Side-chain chemistry of a minibinder against a bacterial four-helix bundle protein

The site on this bacterial four-helix bundle protein posed a problem of mixed chemistry. Along a largely helical surface, tyrosine rings and aliphatic side chains lay among acidic and basic groups, so a partner had to cover nonpolar patches while accommodating the charges beside them. All structures and effects on binding described here were computed, not measured, and are presumably reasonable estimates.

The target sequence was: MNKITKFEDLLVWQEAMDLVESTYKIFNSSRDYGFLNQIQRSAVSIPSNIAEGYERQTSKEFVQYLYISKGSCGEYRTQLYISRRLNKIEQENFEFLLNKSQKISAMLVKLIKTRRENFS

The starting 91-residue minibinder was: MSEKERVAAAFREFLRRPGEGTPEDYRVLRAYLRERGISTLAEGLGELADLVLDEELSPEEEAGFAALTARIRAGEESEDFLEYLDEMARR

Backbone model:
């Protein structure tokens, strides 16, 4: 693992930021502002909780925030499925965002495992 | 079935059907957390989630997990989770 000295160094944080940017770009033309606000909030919550957890004092606190971030991934994925079922997003863009969110969730799992090994 | 596998199963049922689990499932979850000195919602979630970390959750279980973490984000992180589980075990 490369040296990590700040949360911006975390690959999962970088991937989550990419998801946020892609979400804003893909839904840029949406006029369903209520739905848009919800999915953007869920997307932003993912890297926000990673960063907040990293700034906490203990690995146990960090892991708690990583689980919260993982929950935001699930919330985001649900909203993404809703957008697809309501034809608010094209299939290709839906698959792209879905794959990114799943990758982030898997990266969160791996980071959680690593940090739990450092508890004792 | 091992103790950890039983607790994991009870937690997955809790995620699938929040508030509708059997009293035994709630007692299993409560006993596991009490043994570890854990009482808050945030700590309880972390400890129980570790048991299913390597498992693929169903869509219903993922929705339950997301709902639980949303409660923590809403400021319920210090809620006495052991007391909640005990109350649910009595229904």
């Amino acid at each position: 693992m490369n040296k990590i000295t700040k949360f911006e160094d975390l690959l999962v944080w970088q991937e989550a930021m990419d998801l946020v940017e892609s979400t804003y770009k893909i839904f840029n033309s949406s006029r369903d502002y209520g739905f848009l606000n919800q999915i953007q909030r869920s997307a932003v919550s993912i890297p926000s909780n990673i960063a907040e957890g990293y700034e906490r004092q203990t690995s146990k606190e960090f892991v708690q925030y990583l689980y919260i971030s993982k929950g935001s991934c699930g919330e985001y994925r649900t909203q993404l499925y809703i957008s697809r079922r309501l034809n608010k997003i094209e299939q290709e863009n839906f698959e792209f965002l879905l794959n990114k969110s799943q990758k982030i969730s898997a990266m969160l799992v791996k980071l959680i495992k690593t940090r739990r090994e450092n508890f004792s | 079935m091992s103790e950890k596998e039983r607790v994991a199963a009870a937690f997955r049922e809790f995620l699938r059907r929040p508030g509708e689990g059997t009293p035994e499932d709630y007692r299993v979850l409560r006993a596991y957390l009490r043994e570890r000195g854990i009482s808050t919602l945030a700590e309880g979630l972390g400890e129980l989630a570790d048991l299913v970390l390597d498992e693929e959750l169903s869509p219903e279980e993922e929705a339950g997990f997301a709902a639980l973490t949303a409660r923590i984000r809403a400021g319920e992180e210090s809620e006495d989770f052991l007391e909640y589980l005990d109350e649910m075990a009595r229904r």

The binder met the target through its third and fourth helices and the loop between them. Each candidate was made from, and compared with, the best design so far, called the current lead.

With A42→R, in the binder's third helix, predicted binding rose. The alanine had only grazed the target's Q64, whereas arginine hydrogen-bonded to it and lay against Q64, Y65 and I68. Its reach apparently outweighed both the nearby like charge of the target's R56 and a lost salt bridge between binder E62 and target R77. This candidate became the current lead.

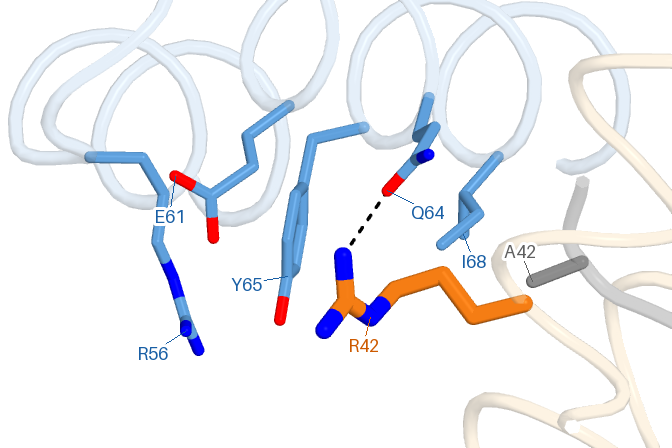
A42→R near the target's R56, E61, Q64, Y65 and I68, with the old side chain gray, the new one orange and target residues blue. Throughout, dashed lines are the polar contacts of just the one model drawn; the text counts only contacts that most of the models share.

When F65→L and A70→R were made in the fourth helix, the binder was expected to bind far less strongly. F65 had rested on the target's Y67 and G71, while A70 had scarcely reached its E75. No reliable complex emerged, leaving the responsible change unknown, and both were dropped.

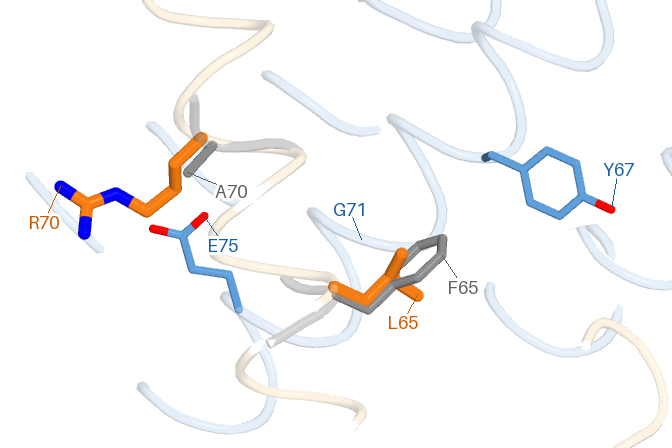
F65→L and A70→R beside the target's Y67, G71 and E75.

The predicted affinity with A49→F and F65→L was severely compromised. Both original residues had contacted the target's Y67, and the candidate could not be placed with confidence. The shared F65→L change came under suspicion, although crowding by a ring at position 49 was also plausible.

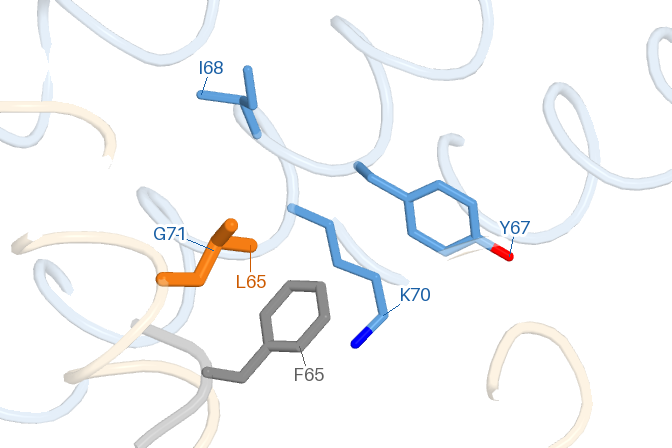
F65→L beside the target's Y67, I68, K70 and G71.

Combining A49→L with R73→T was computed to be highly unfavorable, again without a dependable binding arrangement. In the current lead, R73 lay against the target's I68, hydrogen-bonded to S72 and formed a salt bridge with E75. Threonine lacked that reach and charge, but its effect could not be separated from the added bulk beside the target's Y67.

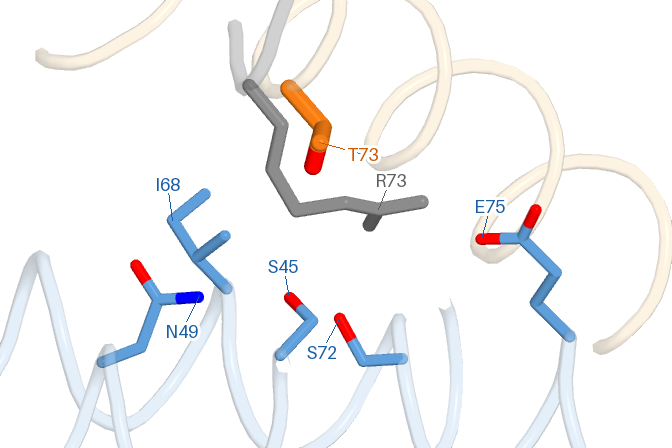
R73→T near the target's I68, S72 and E75.

After T69→A and E79→R, modelled binding rose. Alanine kept the threonine's contacts with the target's I68 and G71, and binder L45 gained contact with the target's Y67. Loop position 79 had no consistent contact before or after. A smaller residue facing glycine might have let the helices settle together, though this pairing could not establish that. Both changes were carried forward.

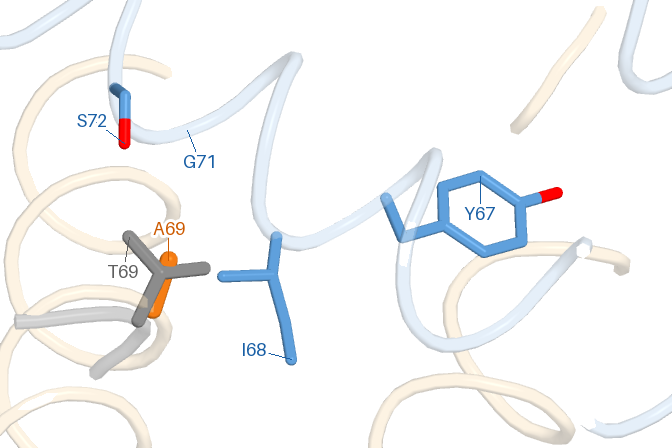
T69→A beside the target's Y67, I68, G71 and S72.

Given G46→A, the binder was predicted to bind more strongly. Glycine had hardly met the target's Q64 and Y67, while the new methyl group nestled against both. Binder F65 also reached the target's K70, although L45 lost contact with Y67. Alanine probably filled a small gap and may have steadied the third helix. This became the current lead.

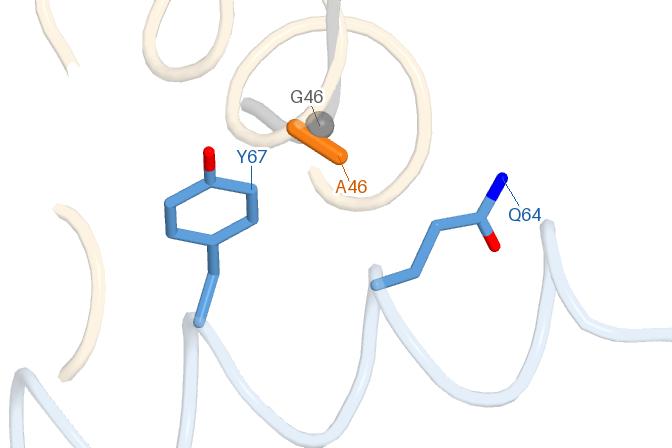
G46→A beside the target's Q64 and Y67.

For R42→Y with R73→K, the expected affinity was greatly reduced, and no trustworthy complex was obtained. The pair removed the arginine that hydrogen-bonded to the target's Q64 and the one that engaged its S72 and E75. Either loss could have been responsible.

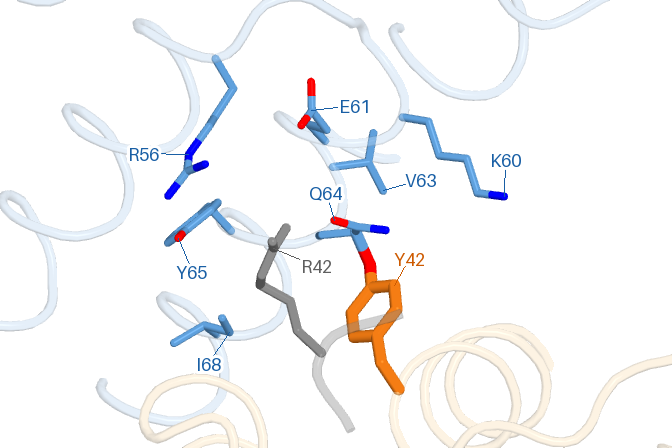
R42→Y near the target's R56, E61, Q64, Y65 and I68.

R73→K together with E77→V was strongly unfavorable in the prediction, which left the binder's placement uncertain. E77, in a binder loop, had only brushed the target's Y65. Lysine preserved the charge at position 73, so the recurring loss suggested that arginine's broader hydrogen-bonding group mattered, although lysine had not been tested alone.

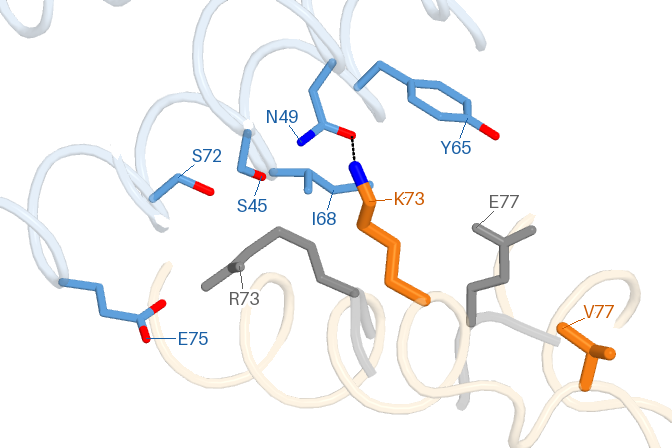
R73→K and E77→V near the target's Y65, I68, S72 and E75.

With A49→G and L53→I, computed binding rose. Glycine largely withdrew from the target's Y67. In the connecting loop, isoleucine retained leucine's contacts with the target's V109, I112 and K113 but gave up Y67 and R116. Meanwhile, binder R42 gained a salt bridge to the target's E61, L45 settled against Y67 and I68, and F65 left K70. Less bulk around the tyrosine may have reseated the third helix, though neither change could be credited alone. Both entered the current lead.

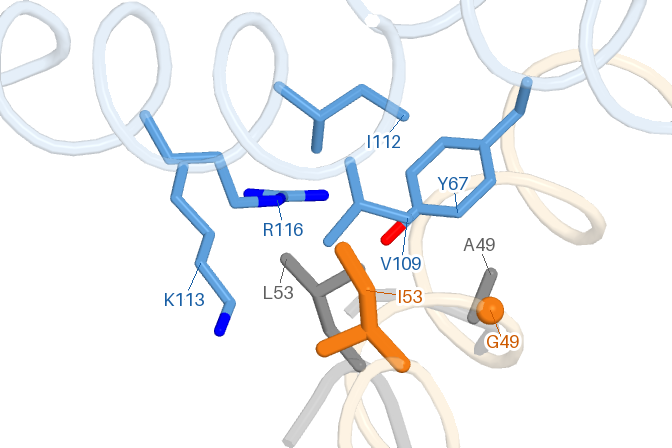
A49→G and L53→I beside the target's Y67, V109, I112, K113 and R116.

Once A69→L was introduced, the binder was expected to bind much less strongly. Alanine had sat directly against the target's G71, and leucine yielded no credible complex. The larger side chain probably could not fit so near the target's backbone.

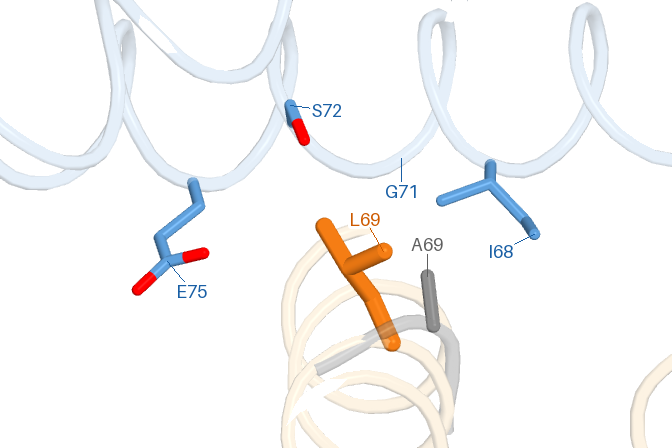
A69→L beside the target's I68, G71, S72 and E75.

The modelled affinity with F65→W was badly compromised. Like phenylalanine, tryptophan contacted the target's Y67 and G71, and it added a hydrogen bond to the backbone of Y67. These contacts did not explain the loss, though together with the leucine candidates the result suggested a space suited to phenylalanine's particular shape.

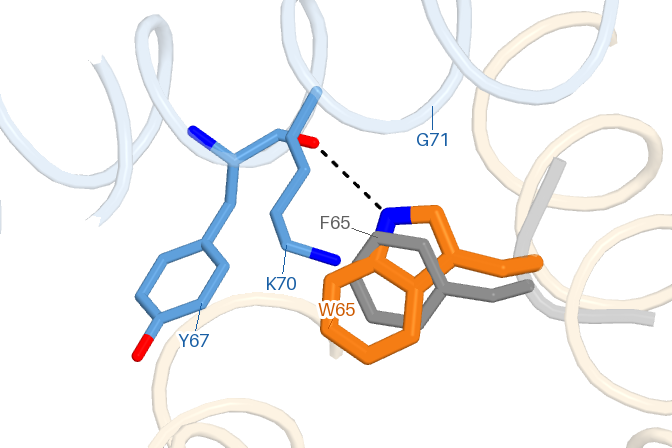
F65→W beside the target's Y67, K70 and G71.

A70→V with I72→V was predicted to be roughly neutral. V70 reached the target's E75 more fully than alanine had, V72 preserved the contact with its I68, and binder A66 gained contact with its G74. These modest adjustments brought no clear net benefit and were not retained.

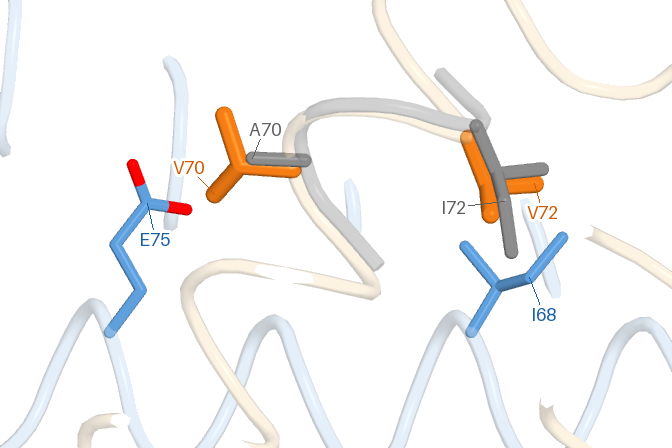
A70→V and I72→V beside the target's I68 and E75.

With A46→Q and G49→K, predicted binding dropped sharply, and the complex could not be modelled reliably. Long polar side chains replaced an alanine fitted against the target's Q64 and Y67 and a glycine skimming Y67. Crowding at either position was a plausible cause.

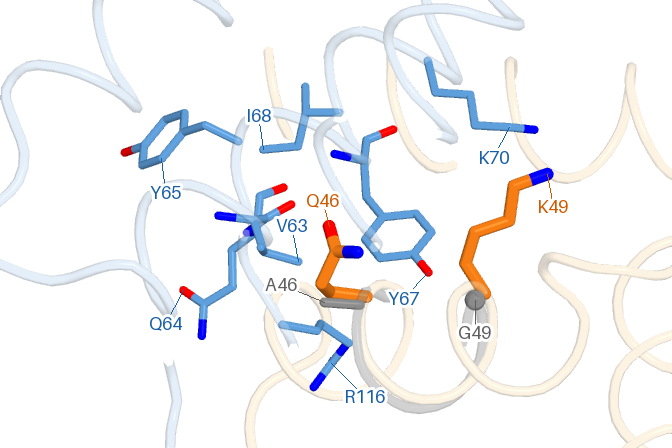
A46→Q and G49→K laid onto the earlier design's pose, near the target's Q64, Y67, K70 and R116.

Carrying E47→Q, the binder was expected to bind about as strongly as before. The third-helix glutamate had only fleetingly approached the target's K60, and glutamine made no lasting contact. The charge seemed to contribute little, and the current lead stood.

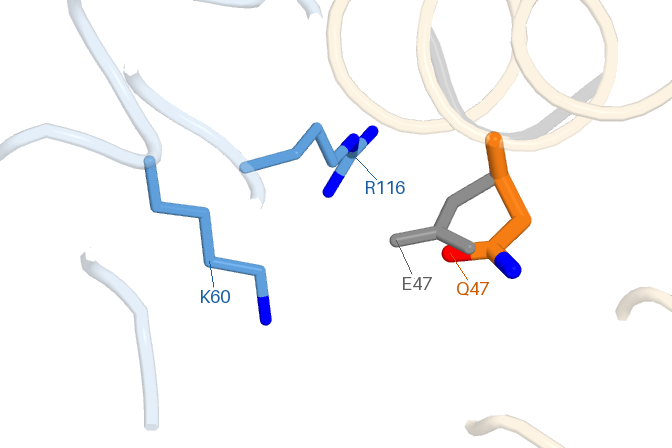
E47→Q near the target's K60 and R116.

The computed affinity with G49→L was greatly diminished. Leucine made fuller contact with the target's Y67, but binder R42 lost its salt bridge to E61 and a hydrogen bond to Y65, and binder L45 lost contact with Y67. Leucine probably propped the helix away from the target, consistent with every earlier candidate bearing a large residue here.

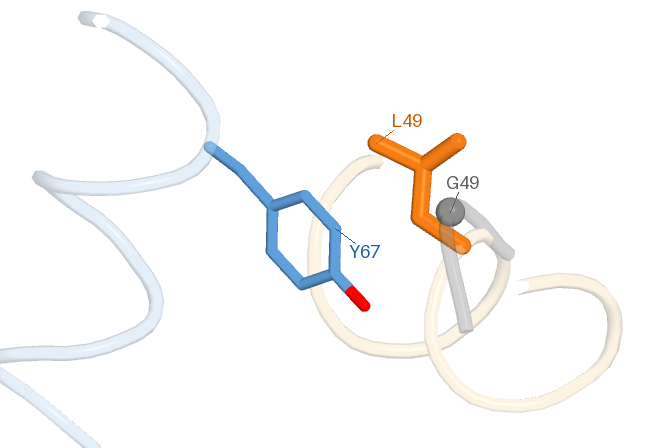
G49→L beside the target's Y67.

A69→T was unfavorable for predicted binding. Threonine touched the target's I68 as well as G71, and binder R73 gained a hydrogen bond to the target's S45, so contacts alone did not account for the decline. This isolated reversal supported the earlier move to alanine and, with the more damaging leucine, implied a tight limit on size. Alanine was kept.

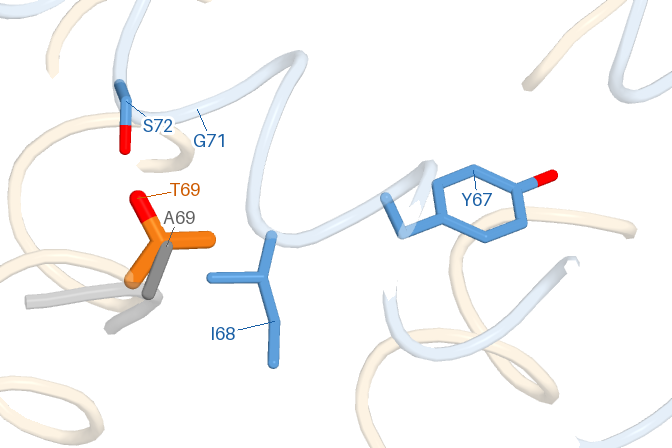
A69→T beside the target's Y67, I68, G71 and S72.

The best design overall combined A42→R, G46→A, A49→G, L53→I, T69→A and E79→R. It had a confidently modelled interface and was predicted to bind far better than the starting binder.

Its sequence was: MSEKERVAAAFREFLRRPGEGTPEDYRVLRAYLRERGISTLREGLAELGDLVIDEELSPEEEAGFAALAARIRAGEESRDFLEYLDEMARR

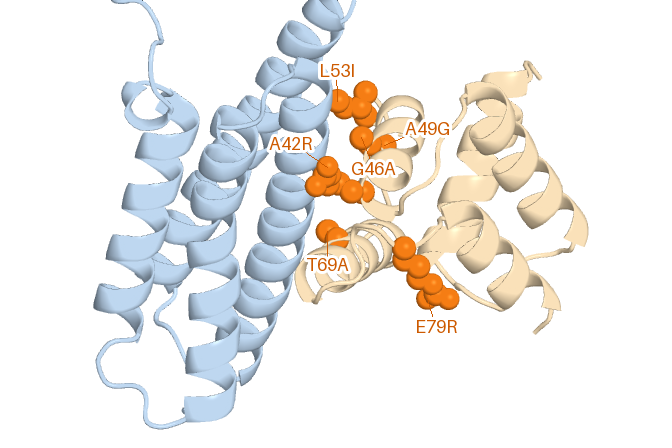
The whole final complex, with the target pale blue, the binder pale orange and side chains that differ from the start as orange spheres.

The predictions favored a binder that lay close against the target's Y67, I68 and G71. This called for small binder residues, with alanine at 46 and 69 and glycine at 49, flanked by nonpolar contacts from L45, F65 and I72. Binder I53 covered the target's V109, I112 and K113. Long or charged side chains secured the margins: R42 engaged the target's E61, Q64 and Y65, and R73 its S72 and E75, while D50 hydrogen-bonded to Y67 and paired with R116, and D54 paired with K113. The aspartates were never varied, and R73 was replaced only alongside other changes, so their importance was less certain.

Binder positions 47, 70 and 72 appeared tolerant of the conservative changes tried. The predictions argued against bulk at 49 or 69, against tryptophan at 65 and, more tentatively, against leucine at 65, a long side chain at 46 or the loss of either interface arginine. An added contact was no guarantee of a predicted gain on this surface, where close fit appeared to matter more.